Sequence changes in a nanobody designed against BolA

The target was the DNA-binding transcriptional regulator BolA from Acetobacteraceae: MGKSQMRLNRMKKIVETALAPQEMAIEDESHRHAHHSAVKHAEIGGGETHYRMVIVSQKFMGMNRVQRSRLVHELLREEFTTGLHALALTLKTPEEYESLPKIRP

The starting nanobody, numbered sequentially like the target, was: QVQLQESGGGLVQPGGSLRLSCAASGDLSGVINTGWYRQSPGKQRELVATIFPSGFTFHVYSVKGRFTISRENAKNAWYLQMNSLKPEDTGVYYCHALFRSGEESWGQGTQVTVSS

The predicted pose of the binder on its target:
């Protein structure tokens, strides 16, 4: 829907501009909280309330996990005033992201 | 719409200090953060430091402990105090504002040269 794309696009643009990420993925996970015939009534449609984000950026160098989370929440603060309820964040430097090799026999 | 003007650049010796100032004219409504970027010769423009309306500040690792971003109480101005300058800090420094629309405003840049 157009509403879904609007919040996602705003957040994407803000993160890209501020953090210049080497990798970024954003998923709308709002439907994971819907029940069979009941939809949580959050105004209109019930979407765009829960997101999972993976952000890989050199800008996180020297920051601990709390500081990284704080930075992202500050960047997206307006979204929480207009319907965003939760972000599930994975925030890594490129080095940290690449340090997770899988070795197969 | 919003115009930004830097001042305070110059030539200094290694270990020296400079203070950059940014003056904004126009409406800062909707600003997410304000800050400083720099562009070294042959490199892309890079974030140096940013300050949010909440008072939260962020400095990139290479300048942490040496540079301090601040904002004047009257607002519409922010500063970068640069101490313990190194030749690697040489470049053009730009003040910057990011808005909720996703739009950015940039100054014209001020040259900082660190050389003996």
């Amino acid at each position: 829907m157009g509403k879904s794309q609007m919040r996602l696009n705003r957040m994407k643009k803000i993160v890209e501009t501020a953090l210049a990420p080497q990798e970024m993925a954003i998923e709308d996970e709002s439907h994971r909280h819907a029940h069979h015939s009941a939809v949580k009534h959050a105004e209109i449609g019930g979407g765009e309330t829960h997101y999972r984000m993976v952000i890989v950026s050199q800008k996180f160098m020297g920051m601990n996990r709390v500081q990284r989370s704080r930075l992202v929440h500050e960047l997206l603060r307006e979204e929480f005033t207009t319907g965003l309820h939760a972000l599930a964040l994975t925030l890594k430097t490129p080095e940290e992201y690449e340090s997770l090799p899988k070795i197969r026999p | 719409q919003v115009q930004l003007q830097e001042s305070g650049g110059g030539l200094v010796q290694p270990g020296g200090s400079l203070r950059l100032s940014c003056a904004a004219s126009g409406d800062l409504s909707g600003v997410i953060n304000t800050g400083w970027y720099r562009q070294s010769p042959g490199k892309q423009r890079e974030l140096v430091a940013t300050i949010f309306p909440s008072g939260f500040t962020f400095h990139v690792y290479s300048v942490k402990g040496r540079f301090t971003i601040s904002r004047e109480n009257a607002k519409n101005a922010w500063y970068l105090q640069m101490n313990s300058l190194k030749p690697e800090d040489t470049g053009v420094y730009y003040c910057h504002a990011l808005f909720r629309s996703g739009e950015e405003s940039w100054g014209q840049g001020t040259q900082v040269t660190v050389s003996s």

All structures and mutational effects described here were computed, not measured.

The first step combined I32V+G102A. In the nanobody's CDR1, Ile32 lay against the target's Ile14 and Leu75, while Gly102 in CDR3 grazed its Lys13. The predicted effect was positive, and this became the working design. Val32 kept only the Leu75 contact, but Ala102 now rested on Lys13. The added methyl group may have filled a small gap, though either mutation could have been responsible.

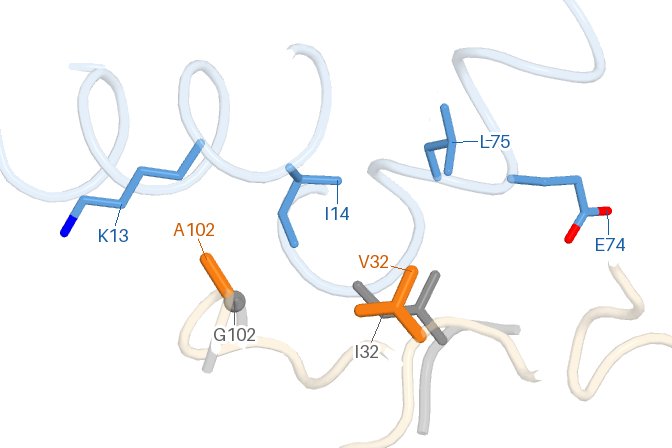
I32V+G102A near the target's Lys13, Ile14 and Leu75, with old side chains gray, new ones orange and target residues blue. Each close-up shows one of several predicted models, with close polar atoms joined by dashes; some don't hold up in repeat predictions, and the text doesn't count them.

Next came P53S+R100S. Pro53 in CDR2 brushed the target's Arg77, and Arg100 in CDR3 formed a salt bridge with its Glu78. Predicted affinity fell sharply, and the pair was dropped. Ser100 still hydrogen-bonded to Glu78, while Ser53 made no lasting contact. Removing the proline may have loosened CDR2, but the contacts did not settle the cause.

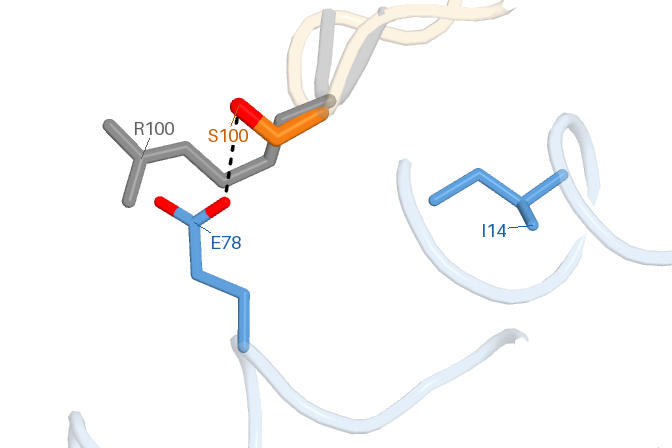
R100S beside the target's Ile14 and Glu78.

Step 3, F58T+R100Q, replaced the same arginine along with CDR2's Phe58, which leaned on the target's Met63. It was predicted to destabilize the complex severely and was discarded. The nanobody could not be placed reliably, perhaps because threonine was too short to cover the methionine.

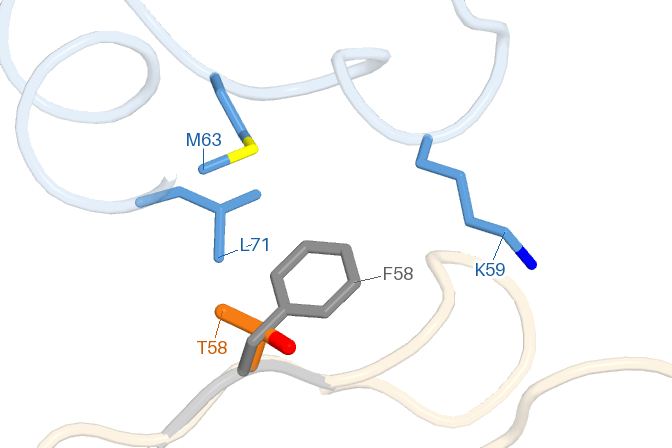
F58T with the target's Lys59, Met63 and Leu71.

In F56M+A102S, the outgoing CDR2 residue Phe56 lay across the target's Arg70 and Glu74, and Ala102 touched its Lys13. The pair was expected to reduce affinity greatly and was set aside. No dependable binding mode emerged. Flexible methionine may have been a poor substitute for a flat ring over those long side chains.

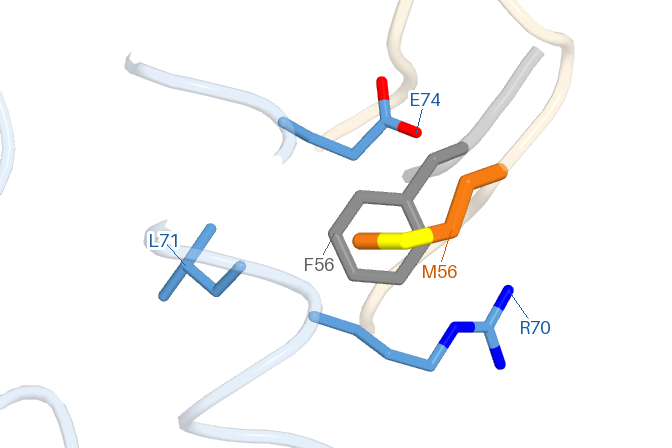
F56M against the target's Arg70, Leu71 and Glu74.

Step 5 was N33D+F99S. Asn33 in CDR1 and Phe99 in CDR3 only skimmed the target's Leu75 and Ile14, respectively. The predicted effect was strongly negative, so neither was kept. The docking became uncertain, which such light contacts hardly explained, although a carboxylate beside leucine could have been costly.

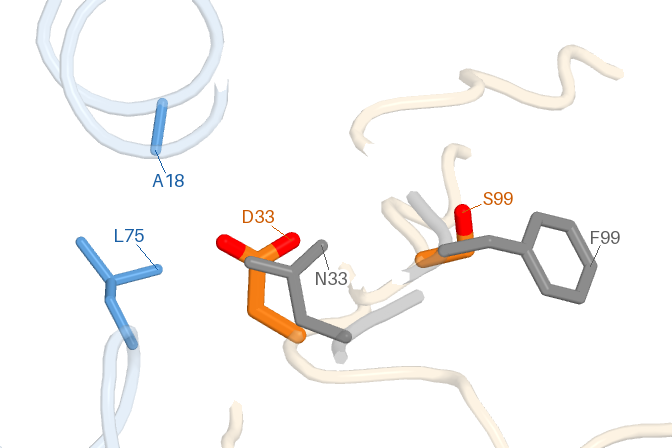
N33D+F99S with the target's Ala18 and Leu75.

V32I+F56I followed, changing the valine on the target's Leu75 and the ring on its Arg70 and Glu74. It was predicted to diminish binding substantially and was rejected. The complex was poorly defined. Since the starting design had accommodated Ile32, the branched isoleucine at 56 was the likelier cause.

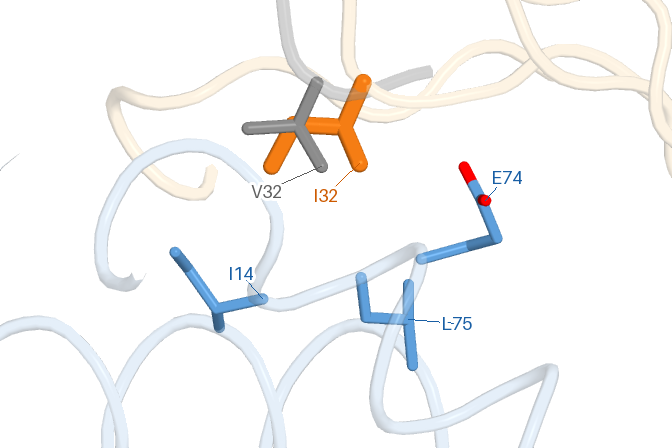
V32I near the target's Ile14, Glu74 and Leu75.

Step 7, A102M+E104W, enlarged two CDR3 residues, Ala102 on the target's Lys13 and Glu104 on its Thr17. Predicted affinity decreased steeply, and the working design stood. No convincing arrangement was found, possibly because the added bulk crowded this helix.

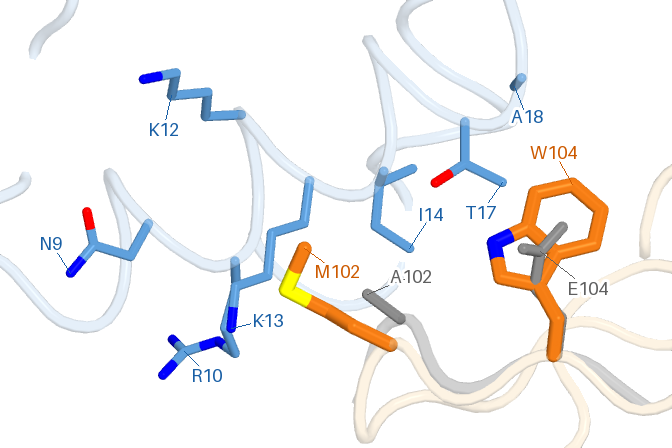
A102M+E104W along the target's Lys13, Ile14 and Thr17.

S54R+E104D altered CDR2's Ser54, hydrogen-bonded to the target's Glu74, and shortened the glutamate on its Thr17. The pair was predicted to destabilize the complex greatly and was abandoned. The nanobody's position was unresolved. Arginine can pair with glutamate, but it may have been too long for a site that suited serine.

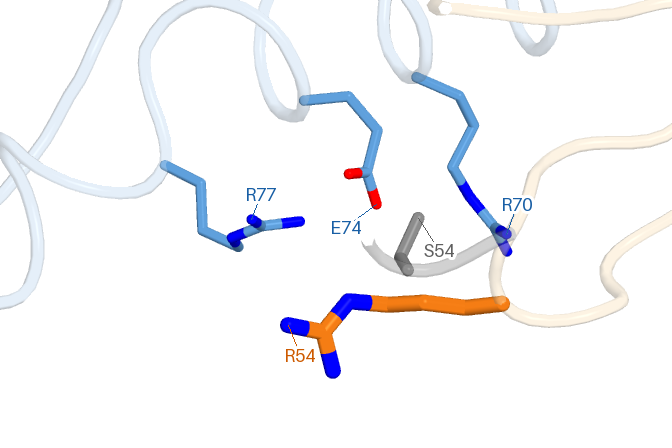
S54R near the target's Arg70, Glu74 and Arg77.

Step 9 introduced S29L+R100G. Ser29 in CDR1 had no persistent target contact, and Arg100 held the salt bridge to the target's Glu78. The pair was expected to enhance affinity and was adopted. Leu29 stayed off the target, Gly100 grazed the target's Ile14, and framework Tyr61 regained a contact with its Gly62. The salt bridge was evidently dispensable, which cast suspicion on P53S and F58T in the earlier steps. Glycine may have let CDR3 settle differently, but its effect could not be separated from the leucine's.

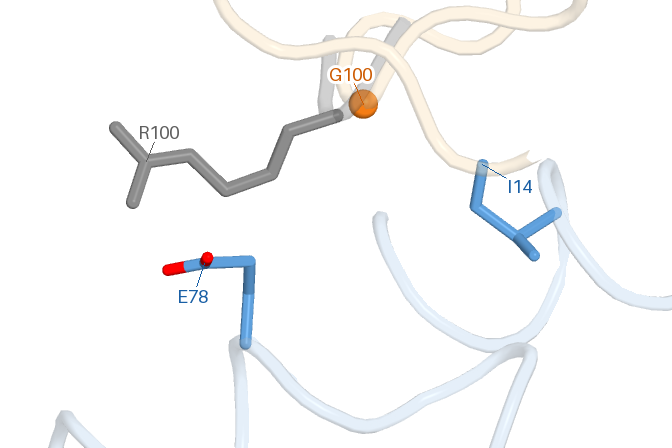
R100G with the target's Ile14 and Glu78.

Then came F56E+A102L. Phe56 by now covered the target's Arg70, Leu71 and Glu74, while Ala102 remained on its Lys13. The predicted effect was heavily negative, and both were dropped. No trustworthy complex resulted. Glutamate would have brought negative charge close to Glu74, and leucine may have been too bulky.

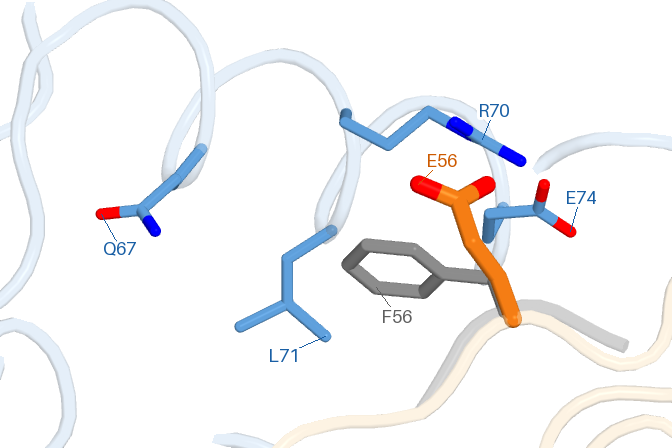
F56E facing the target's Arg70, Leu71 and Glu74.

Step 11, F52L+F56S, replaced two CDR2 rings. Phe52 sat on the target's Leu71, Glu74 and Leu75, adjoining the patch under Phe56. This was predicted to diminish binding drastically and was not retained. The docking lost definition, probably because the smaller residues left much of that helix face uncovered.

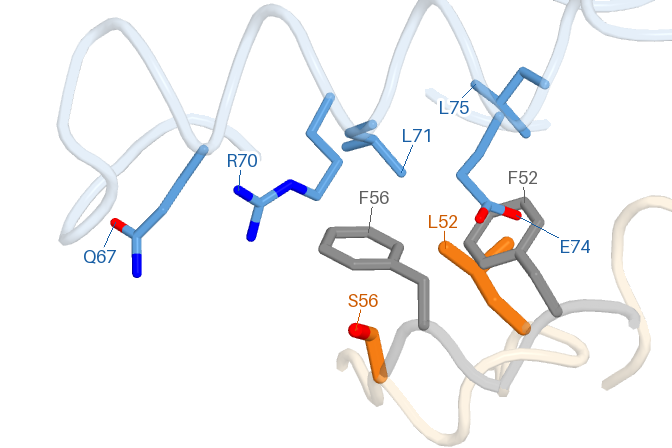
F52L+F56S over the target's Arg70, Leu71, Glu74 and Leu75.

N33K+S54N changed the asparagine skimming the target's Leu75 and the serine bonded to its Glu74. Predicted affinity dropped markedly, and the variant was discarded. The nanobody docked differently, with Lys33 hydrogen-bonding to the backbone of the target's Lys59 and Met61, and Asn54 brushing its Thr17 and Ala18. These new contacts apparently could not make up for the original fit.

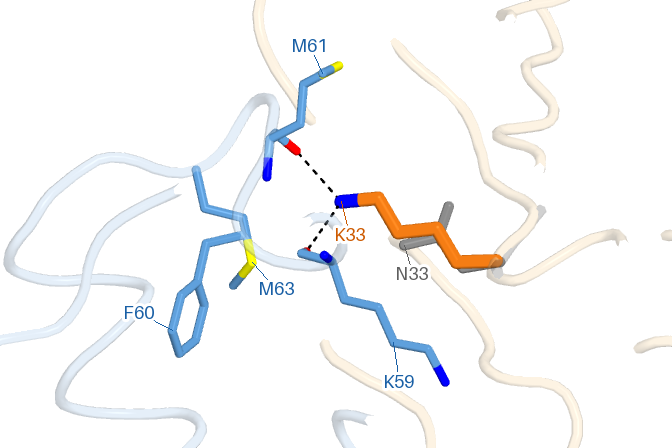
N33K with the target's Lys59, Met61 and Met63.

Step 13 was S54G+A102D, removing the hydroxyl bonded to the target's Glu74 and putting an acid where alanine met its Lys13. It was expected to reduce affinity considerably and was rejected. The binding mode was uncertain. Any attraction to the lysine seemingly failed to offset the missing hydrogen bond or the cost of desolvating aspartate.

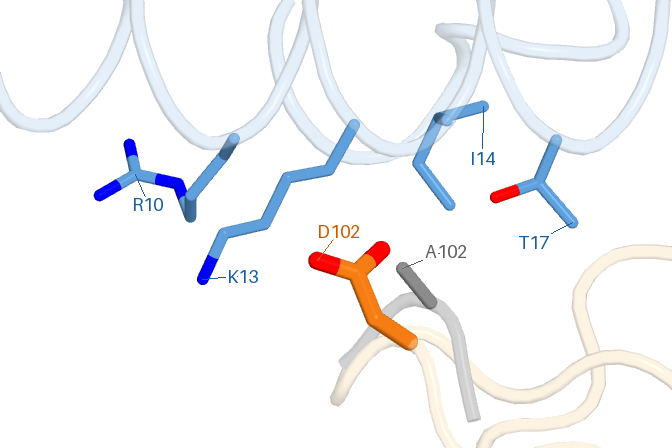
A102D beside the target's Arg10, Lys13 and Thr17.

F52D+E104D placed aspartates where Phe52 covered the target's Leu71, Glu74 and Leu75 and where Glu104 met its Thr17. The predicted effect was very negative, and the working design was unchanged. No reliable placement emerged. A carboxylate among two leucines and a glutamate was a plausible cause.

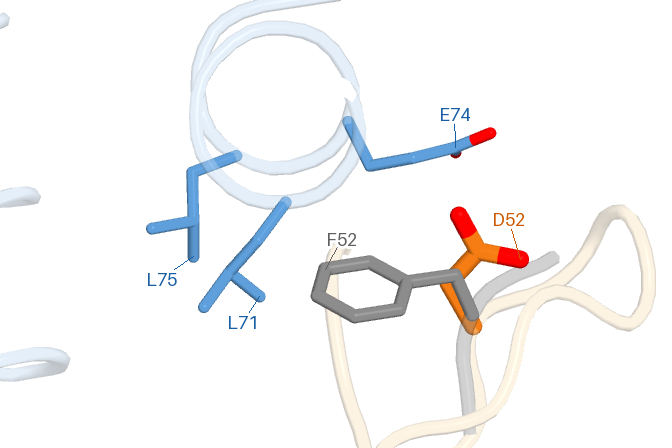
F52D against the target's Leu71, Glu74 and Leu75.

Step 15 made N33W+F58Y. Asn33 had only a glancing contact with the target's Leu75, and Phe58 rested on its Lys59 and Met63. The pair was predicted to stabilize the complex and became the working design. Trp33 lay against the target's Ala18 and Leu75, spanning two helices. Tyr58 kept the earlier contacts, reached the target's Leu71 and hydrogen-bonded to the Lys59 backbone. Greater nonpolar coverage and the added bond could both have helped, though neither mutation was tested alone.

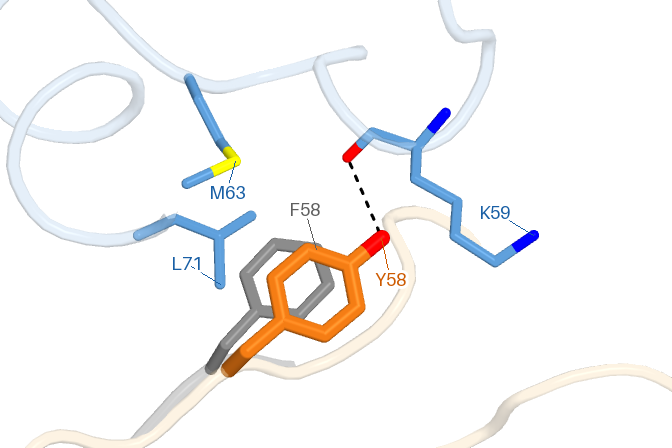
F58Y among the target's Lys59, Met63 and Leu71.

S54N+L98F again replaced the serine bonded to the target's Glu74, along with CDR3's Leu98, which nestled against its Ile14, Thr17 and Ala18. Predicted affinity decreased greatly, so the pair was set aside. The complex was ill defined. Phenylalanine may have overfilled the site, but every variant lacking Ser54 had fared poorly.

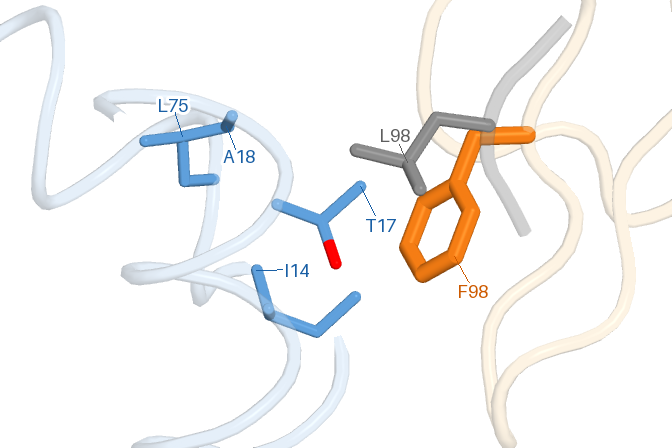
L98F near the target's Ile14, Thr17 and Ala18.

Step 17, F52W+F56W, enlarged both rings lying on the target helix from Arg70 to Leu75. It was predicted to diminish binding severely and was dropped. The nanobody found no clear position, suggesting that aromatic character was not enough and that at least one indole did not fit.

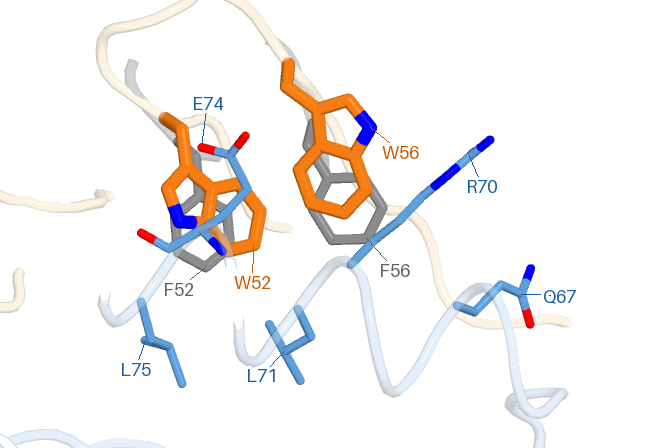
F52W+F56W over the target's Arg70, Leu71, Glu74 and Leu75.

F56N+Y58F removed the ring on the target's Arg70, Leu71 and Glu74 and the hydroxyl of the tyrosine bonded to its Lys59 backbone. A large reduction in affinity was expected, and neither was kept. The docking was again unreliable. Earlier working designs had carried Phe58, so losing Phe56 probably mattered more.

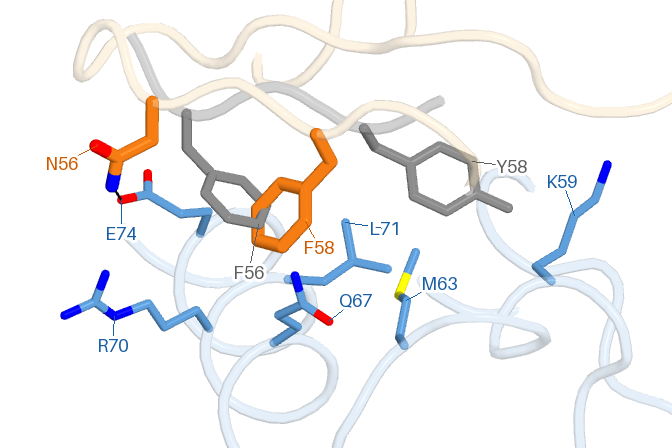
F56N+Y58F with the target's Lys59, Met63, Arg70, Leu71 and Glu74.

Step 19 was Y58D+F99L. Tyr58 engaged the target's Lys59, Met63 and Leu71, while Phe99 brushed its Ile14. The pair was predicted to destabilize the complex strongly and was discarded. The nanobody shifted, with Asp58 forming a salt bridge to the target's Arg70 and Leu99 grazing its Ala18. The nanobody's Leu47, Phe52 and Phe56 lost contact with Lys59, Leu75 and Leu71, respectively. The ion pair was apparently a poor exchange for that packing.

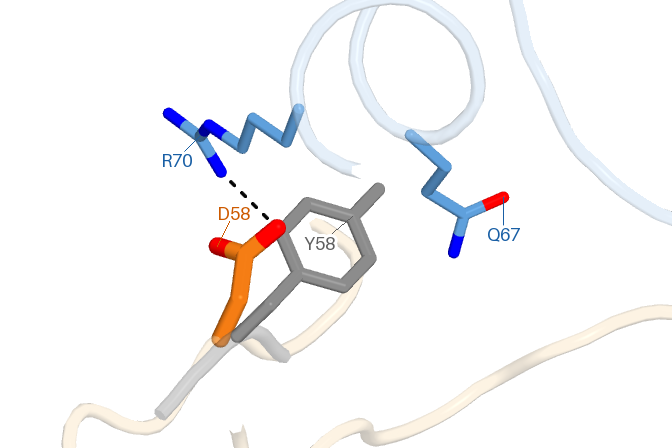
Y58D near the target's Gln67 and Arg70.

The best design came from step 15 and carried S29L+I32V+N33W+F58Y+R100G+G102A. Its interface was modelled with confidence, and its predicted affinity was far higher than at the start: QVQLQESGGGLVQPGGSLRLSCAASGDLLGVVWTGWYRQSPGKQRELVATIFPSGFTYHVYSVKGRFTISRENAKNAWYLQMNSLKPEDTGVYYCHALFGSAEESWGQGTQVTVSS

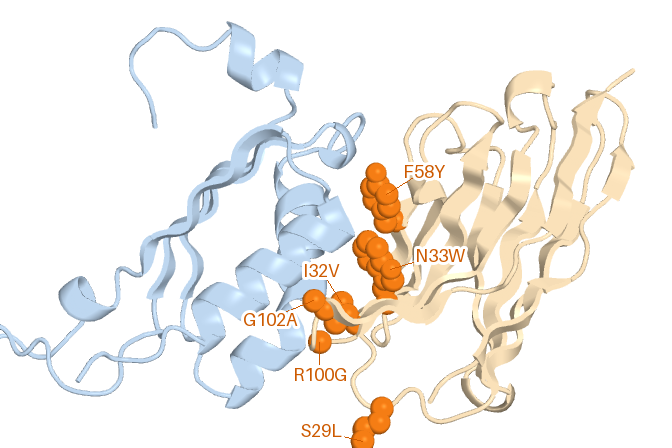
The whole final complex, with the target pale blue, the nanobody pale orange and side chains that differ from the start as orange spheres.

Overall, the predictions favored close, largely nonpolar coverage of the target's Arg70 to Leu75 helix. That meant phenylalanines at nanobody positions 52 and 56, Ser54 bonded to Glu74, and Val32 and Trp33 on Leu75. They also favored an aromatic residue at 58, with tyrosine able to bond to the target's Lys59 backbone. Framework Leu47, Tyr61 and Lys64 extended the interface over the target's Lys59, Met61 and Gly62. On its Lys13 to Ala18 helix, the preferred CDR3 set was Leu98, a small Ala102 and Glu104.

Because mutations came in pairs, these preferences remained inferences. The predictions argued against resizing the phenylalanines at 52 and 56, replacing Ser54, adding bulk at 98, 102 or 104, and placing charges on the nonpolar patches. They favored keeping the packing intact over making salt bridges to the target's Arg70 or Glu78.